# Minibinder design review: ribonuclease VapC

The target is ribonuclease VapC from Burkholderiales.

Target sequence: MYLLDTNTLIYFFKQQGQVAAHLKNIAASQIAIPSVVLFELEYGIFRSTRPERQRKGIDAALKVYGVLSLGDKAARSAAQIKYTLEAAGTPIGHFDLLIAGMALAHDLTLVTRNIREFECVPGLKVENWYE

Starting binder sequence: MSDEELKELEEKLFNLFKEFMDEETAKDMASKTVALMVTFRIYGEMSYKEALSIGFVHQMALPVETAKTEKEKEDVKEMKKKFEEILQ

Co-folded model of the target and the binder:
């Protein structure tokens, strides 16, 4: 199963990069959207010049792909990641910590174009579907 | 497309899929094909036919992956053929 970050999902919606090519071989049930990504998508609607149109497009995609809630296991995992990375002098962004925690807690492969951000997270499986 | 046109399209896809799978699965696949078409039209700036074709391809991922018998493989081919008829 795969956990998609915000940019990967938008690349899919816009048919950019190689994301669609990867997804055509993967059943929709194998794809999870982090609730943190839903937060970013929702905020983008509020900032949009055409919010009702963008909401329709996002809500349609959410009928197809499941949203994964953060949950207590992922929050604990993210806290451990934060401690470990800060001690190593390689901190990452707050939202990236939460997404990494979700992927580790559920043994999911994180799909992101920003592989470098996640390189230092021990045990995290990461793939880039853009390139 | 109007909401009415979307419902008509979803019903055509439902009628297609129910020839090859149970009604609950057919309804789900039809709904999700139309849903993906809507997303792609909004974000991808593409024609209705192009968006629908891409949506269909993504919903066919599981049938294609799980088709093991010759009947199942033939059913996948027939679904694709009937889908092309809906596009016309």
């Amino acid at each position: 199963m795969y956990l998609l970050d915000t940019n990967t999902l938008i690349y899919f919606f816009k048919q950019q990069g190689q994301v669609a090519a990867h997804l055509k071989n993967i059943a929709a049930s194998q794809i999870a959207i982090p609730s943190v990504v839903l937060f970013e998508l929702e905020y983008g609607i509020f900032r949009s010049t055409r919010p009702e149109r963008q909401r329709k497009g996002i809500d349609a995609a959410l009928k197809v792909y499941g949203v994964l809630s953060l949950g207590d296991k992922a929050a604990r995992s993210a806290a451990q990641i934060k401690y470990t990375l800060e001690a190593a002098g390689t901190p990452i962004g707050h939202f990236d910590l939460l997404i990494a925690g979700m992927a580790l807690a559920h043994d999911l492969t994180l799909v992101t174009r920003n592989i470098r951000e996640f390189e230092c997270v021990p045990g995290l499986k990461v793939e880039n579907w853009y390139e | 497309m109007s909401d009415e046109e979307l419902k008509e399209l979803e019903e055509k896809l439902f009628n297609l899929f129910k020839e090859f799978m149970d009604e609950e699965t057919a309804k789900d696949m039809a709904s999700k094909t139309v849903a993906l078409m809507v997303t792609f039209r909004i974000y991808g700036e593409m024609s209705y036919k192009e968006a629908l074709s891409i949506g269909f391809v993504h919903q066919m991922a599981l049938p294609v992956e799980t088709a093991k018998t010759e009947k199942e493989k033939e059913d996948v081919k027939e679904m694709k053929k009937k889908f092309e008829e809906i596009l016309q």

All structures and binding effects described here, however plausible, are predicted rather than measured.

## Mutant 1

N15E, T39A and M46S together are predicted to be deleterious relative to the starting design, which serves as the reference. Binder Thr39, in helix 2, touches target Phe13 and Ala61 and hydrogen-bonds to the target backbone at Gly57 and Ala61. Alanine keeps only the Phe13 contact, so the missing hydroxyl is a likely cost. Binder Ser46 adds a hydrogen bond to target Gln15, while binder position 15 makes no steady contact.

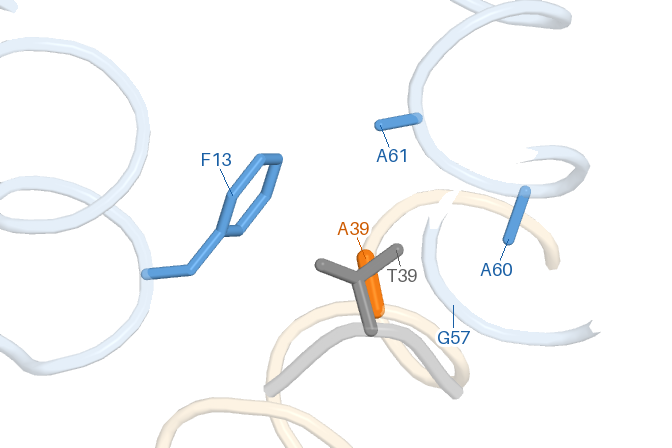
T39A near target Phe13, Gly57 and Ala61, with the old side chain gray, the new one orange and target residues blue. These views use one predicted model apiece and draw its polar contacts as dashes; the discussion ignores those that don't recur across predictions.

## Mutant 2

With I54M, H58Q and L62M, all in helix 3, computed binding goes down. Binder His58 lies against target Phe12, Ala20, Leu23 and Lys24 and hydrogen-bonds to the Lys24 backbone. Glutamine trades all this for a hydrogen bond to the target's Ile26 backbone. The methionines preserve contacts with target Gln15 and Ala27, leaving the lost ring as the likeliest cause.

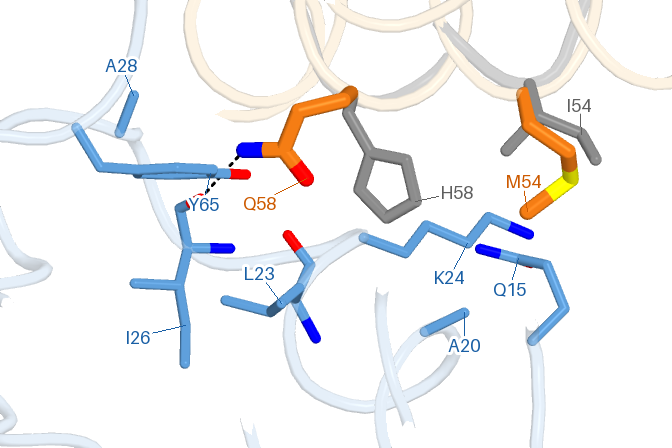
H58Q and I54M with target Gln15, Ala20, Leu23, Lys24 and Ile26.

## Mutant 3

The V38F, I42G, A61L mutant is expected to be a much weaker binder. It cannot be placed reliably on the target, so its contacts are unknown. In the reference, binder Val38 and Ile42 cover the target helix between Arg53 and Ala60. Phenylalanine may crowd that surface, while glycine removes a side chain and tends to destabilize helices.

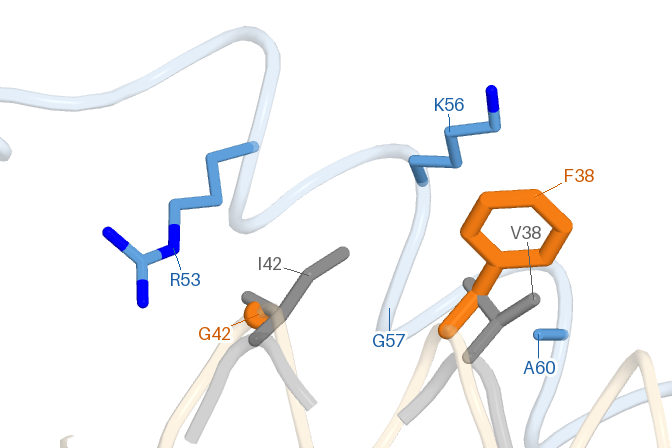
I42G and V38F beside target Arg53, Lys56, Gly57 and Ala60.

## Mutant 4

L36V, T39M and F40V send computed binding sharply down. Binder Met39 still touches target Phe13 and Ala61 but lacks threonine's hydrogen bonds. Binder Phe40 rests on target Phe12 and Phe13, a pair that valine hardly reaches from that position, and binder Val36 exchanges target Tyr65 for Phe12. Both the lost hydrogen bonds and the lost aromatic packing plausibly contribute.

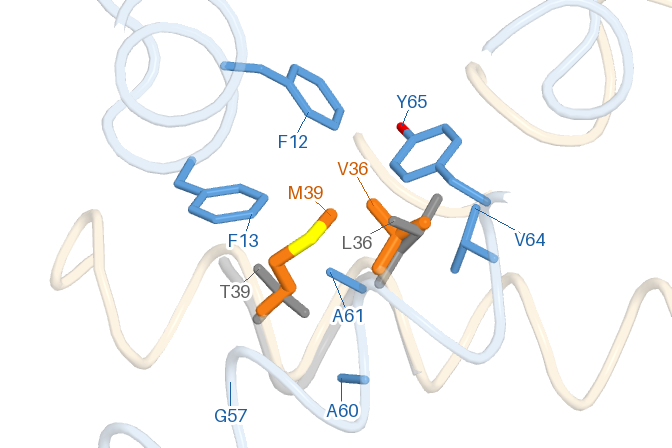
T39M and L36V with target Phe12, Phe13, Ala61, Val64 and Tyr65.

## Mutant 5

The combination of R41A, I42L and Q59E is predicted to be beneficial, and all three replacements enter the reference. Binder Arg41 only grazes target Arg53, whereas Ala41 hydrogen-bonds to it through the binder backbone. Removing a nearby positive charge may let the target arginine approach. Binder Leu42 retains target Arg53 and Lys56, Glu59 stays peripheral, and the binder's unchanged Tyr43 gains target Ile10 and Gln54. The individual contributions cannot be separated.

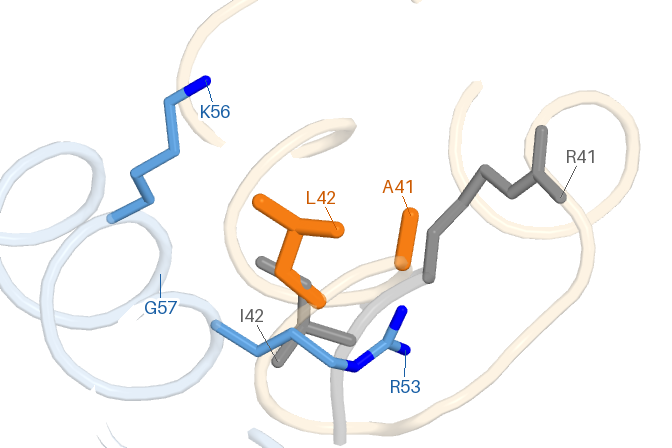
I42L and R41A next to target Arg53, Lys56 and Gly57.

## Mutant 6

K32V, F40K and Y43T are predicted to be strongly deleterious, and no dependable binding mode emerges. In the reference, binder Lys32 touches target Val64, and binder Phe40 and Tyr43 together cover target Ile10, Phe12, Phe13 and Ile58. Exchanging these rings for a charge and a short polar side chain probably leaves that hydrophobic patch poorly matched.

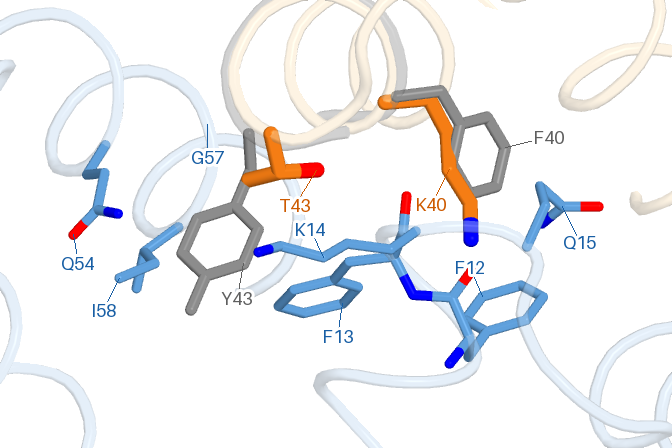
Y43T and F40K, with the mutant laid onto the reference pose, near target Phe12, Phe13 and Ile58.

## Mutant 7

F40V, E45D and M46Y are expected to give a far weaker binder. The binder's loop gains polar contacts: Asp45 forms a salt bridge with target Arg53, and Tyr46 hydrogen-bonds to the backbone of target Lys14. However, binder Val40 again gives up close packing with target Phe12 and Phe13, which appears to outweigh those gains.

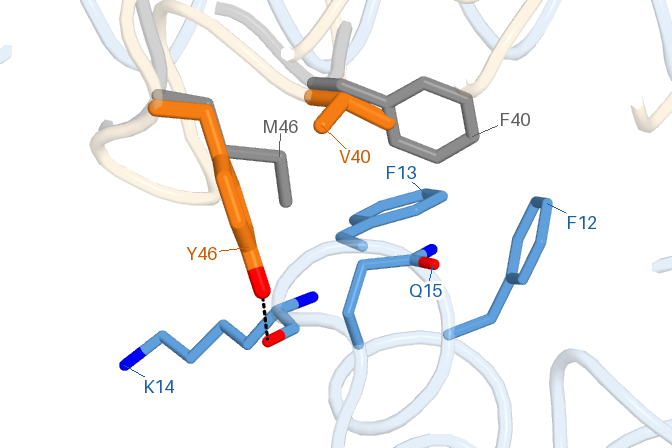
M46Y and F40V alongside target Phe12, Phe13, Lys14 and Gln15.

## Mutant 8

With V57T, E59L and E65Q, computed binding goes up, and this mutant becomes the reference. Binder Glu65 scarcely reaches target Asn25, but Gln65 rests against it and hydrogen-bonds to its backbone. An amide can donate a hydrogen bond where a carboxylate cannot, which may help. Binder Thr57 and Leu59 make little or no contact, though removing the charge at position 59 could also matter.

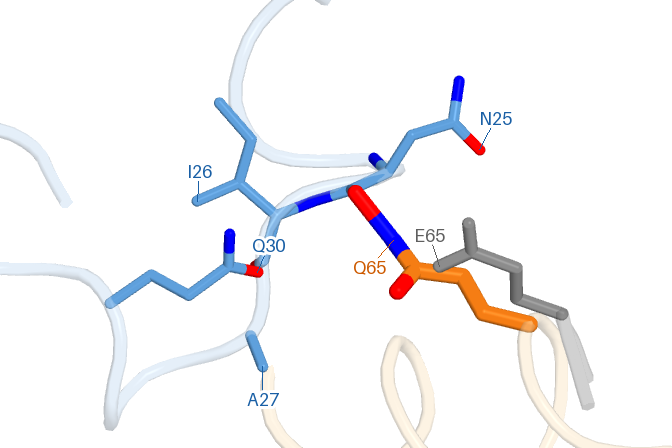
E65Q with target Asn25, Ile26, Ala27 and Gln30.

## Mutant 9

Introducing F40L, L42I and I54Y lowers computed binding greatly. Binder Leu40 keeps target Phe12 but loses Phe13, and binder Leu36 leaves target Val64 and Tyr65 for Phe12. Binder Tyr54 moves from target Gln15 to Phe12 and Ala20, while binder Ile42 adds target Gly57. The rearranged packing suggests that hydrophobicity alone is not enough at position 40.

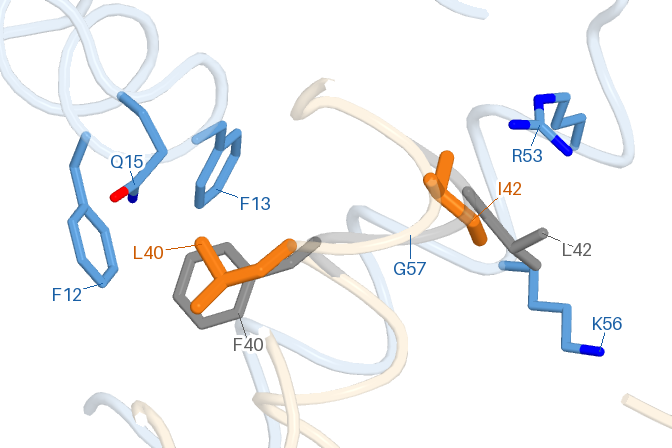
L42I and F40L near target Phe12, Phe13, Arg53 and Gly57.

## Mutant 10

The T39I, L42V, M46G mutant is expected to be a weaker binder. Binder Ile39 is branched like threonine but has no hydroxyl to bond with the target backbone. Binder Val42 loses target Lys56, and binder Gly46 gives up methionine's contacts with target Lys14 and Gln15. Any of these losses could contribute.

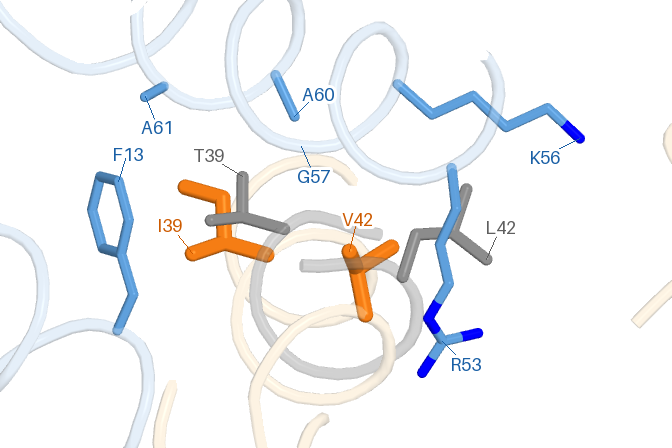
T39I and L42V with target Phe13, Arg53, Lys56, Gly57 and Ala61.

## Mutant 11

A35F, L42N and M46P are predicted to be highly deleterious. Binder Phe35 extends beyond target Ala60 to Lys63 and Val64, but binder Asn42 loses target Lys56, and Pro46 no longer holds target Lys14 and Gln15. Proline may also distort the loop, and the added ring may crowd a site where alanine fits closely.

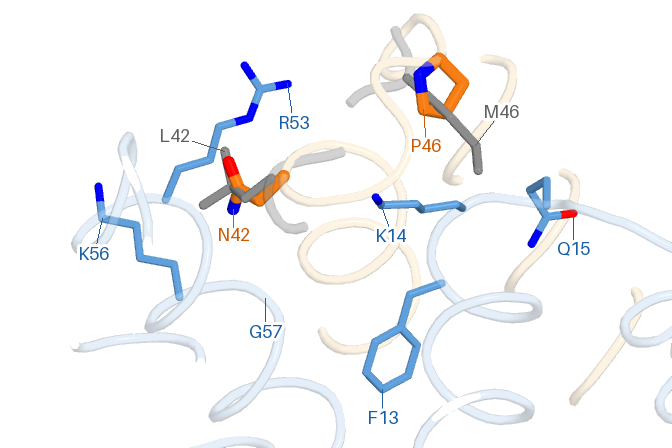
L42N and M46P beside target Lys14, Gln15, Arg53 and Lys56.

## Mutant 12

After Y43F, E45S and A61L, computed binding falls steeply. Binder Phe43 keeps most of tyrosine's neighbors but loses target Gln54, and serine removes the salt bridge between binder Glu45 and target Arg50. Binder Leu61 gains target Lys24, Ile26 and Ala27, while binder His58 and Leu62 lose target Leu23 and Ala27, respectively. Lost polar groups and a displaced helix 3 are both possible causes.

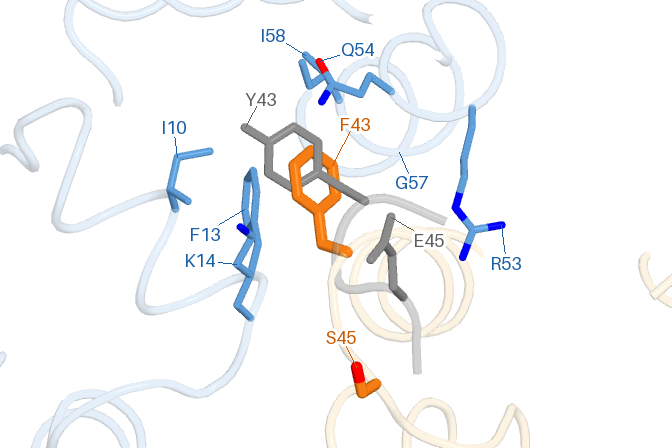
Y43F and E45S among target Ile10, Phe13, Arg53, Gln54 and Ile58.

## Mutant 13

A35I, T39I and L62H are expected to yield a much weaker binder. The modelled complex is too uncertain to assign contacts. Isoleucine lacks the hydroxyl of binder Thr39, and added bulk at binder position 35, opposite target Ala60, may hold the helices apart.

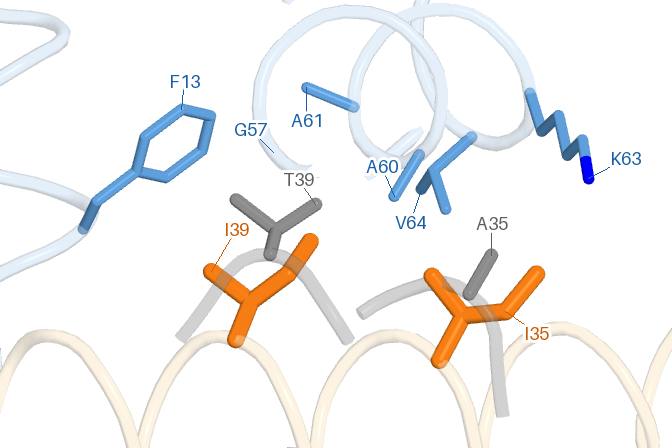
T39I and A35I near target Phe13, Gly57, Ala60 and Ala61.

## Mutant 14

With T25S, L42I and Q65E, computed binding goes down. Binder Glu65 loses the hydrogen bond to target Asn25, consistent with a useful role for glutamine. Binder Ile42 adds target Gly57, but the backbone bond from binder Ala41 to target Arg53 disappears, so either reversion could be responsible. Binder position 25 has no steady contact before or after.

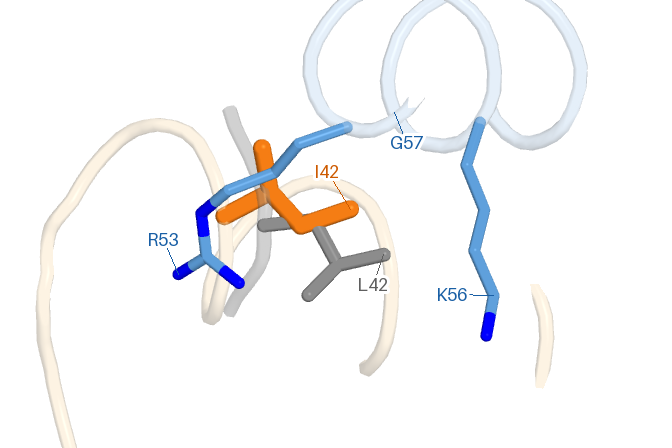
L42I with target Arg53, Lys56 and Gly57.

## Mutant 15

The set Y43W, M46N and L59I is predicted to be strongly deleterious. Binder Trp43 reaches target Leu9 and Leu41 but leaves Ile10 and Gln54. Binder Asn46 trades methionine's contacts with target Lys14 and Gln15 for a hydrogen bond to the Phe13 backbone, and binder Ile59 makes no steady contact. A shifted ring and reduced loop packing may share the cost.

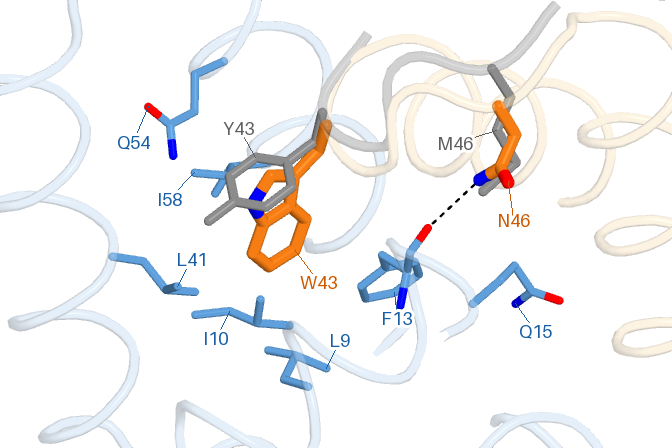
Y43W and M46N amid target Leu9, Ile10, Phe13, Gln15 and Leu41.

## Mutant 16

L36V, F40Y and A61M bring computed binding far down. Binder Tyr40 retains target Phe12 and Phe13 and adds a hydrogen bond to Gln15, while binder Met61 spreads over target Lys24 through Ala27. Binder Val36 loses target Tyr65, and binder Leu62 loses target Ala27. These modest losses do not readily explain so large a drop.

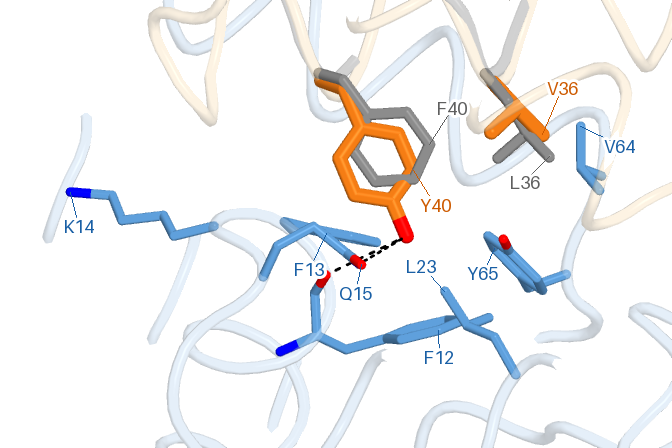
F40Y and L36V with target Phe12, Phe13, Gln15, Val64 and Tyr65.

## Mutant 17

The Y43W, A61H, Q65R mutant is expected to bind more weakly than the reference. Binder Trp43 loses target Lys14 but hydrogen-bonds to the Gln54 backbone, and binder His61 meets target Lys24. Binder Arg65 keeps the hydrogen bond to target Asn25 without glutamine's close packing. The contacts point to no clear cause.

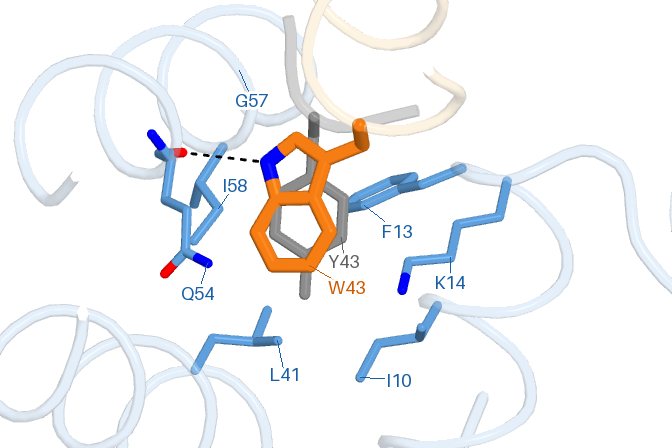
Y43W near target Ile10, Phe13, Lys14, Gln54 and Ile58.

## Mutant 18

Together, F40K, L42F and E45P are predicted to be severely deleterious. As in mutant 6, which shares F40K, there is no trustworthy bound structure. A charge facing target Phe12 and Phe13 is the common suspect, although proline also removes the binder carboxylate that pairs with target Arg50.

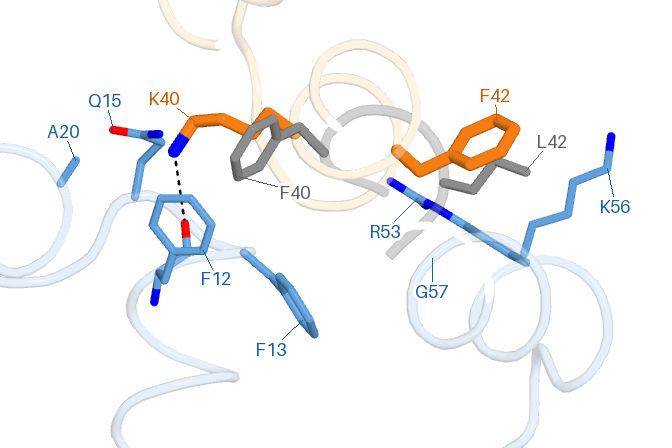
F40K and L42F beside target Phe12, Phe13, Arg53 and Lys56.

## Mutant 19

T39Q, L42D and A61I are expected to produce a far weaker binder. Binder Gln39, though polar, does not reproduce threonine's hydrogen bonds. Binder Asp42 forms a salt bridge with target Arg53 but loses Lys56, and binder Ala41 no longer bonds to that arginine. Binder Ile61 gains target Lys24 through Ala27. The new contacts apparently cannot offset a poorer fit along helix 2.

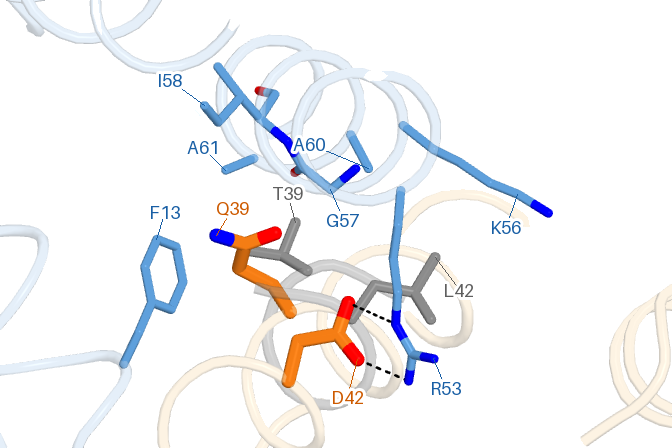
T39Q and L42D with target Phe13, Arg53, Lys56, Gly57 and Ala61.

## The resulting design and what the target favors

Mutant 8 has the best predicted binding, and differs from the start by R41A, I42L, V57T, Q59L and E65Q.

Final binder sequence: MSDEELKELEEKLFNLFKEFMDEETAKDMASKTVALMVTFALYGEMSYKEALSIGFTHLMALPVQTAKTEKEKEDVKEMKKKFEEILQ

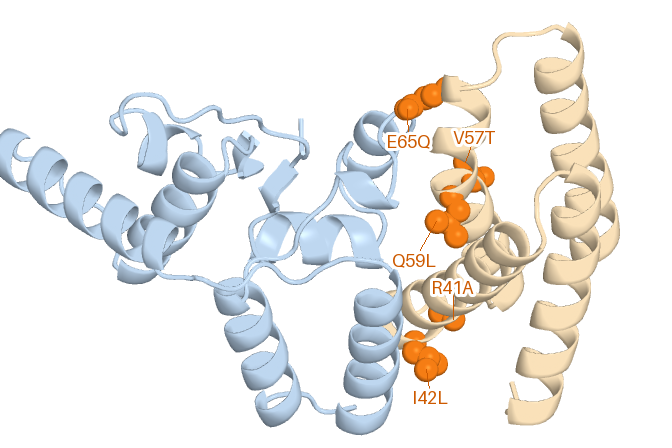
The whole final complex, with the target pale blue, the binder pale orange and side chains that differ from the start as orange spheres.

Because every mutant combines replacements, preferences at single positions are inferences. The predictions favor an interface centered on binder Thr39, Phe40 and Tyr43 in helix 2. Threonine offers a compact hydroxyl-bearing side chain to the target backbone at Gly57 and Ala61, phenylalanine covers target Phe12 and Phe13, and tyrosine spans target Ile10, Phe13, Lys14, Gln54 and Ile58. Every mutant that alters one of these binder residues has lower computed binding.

Around this center, the predictions favor a binder with small residues at 35 and 41 and leucines at 36 and 42. In the loop, they favor an acid at 45 near target Arg50 and methionine at 46 against target Lys14 and Gln15. In helix 3, they favor the His58 ring against target Phe12 and Leu23, and an amide at 65 for the target's Asn25 backbone.

The predictions argue against shrinking or charging binder position 40, losing the hydrogen bonds at 39, and placing glycine or proline at the interface positions tested. Enlarging binder Ala61 also accompanies weaker computed binding each time, even where it adds contacts. Extra salt bridges and hydrogen bonds at the rim never compensate in these models for disturbing the threonine and its aromatic neighbors.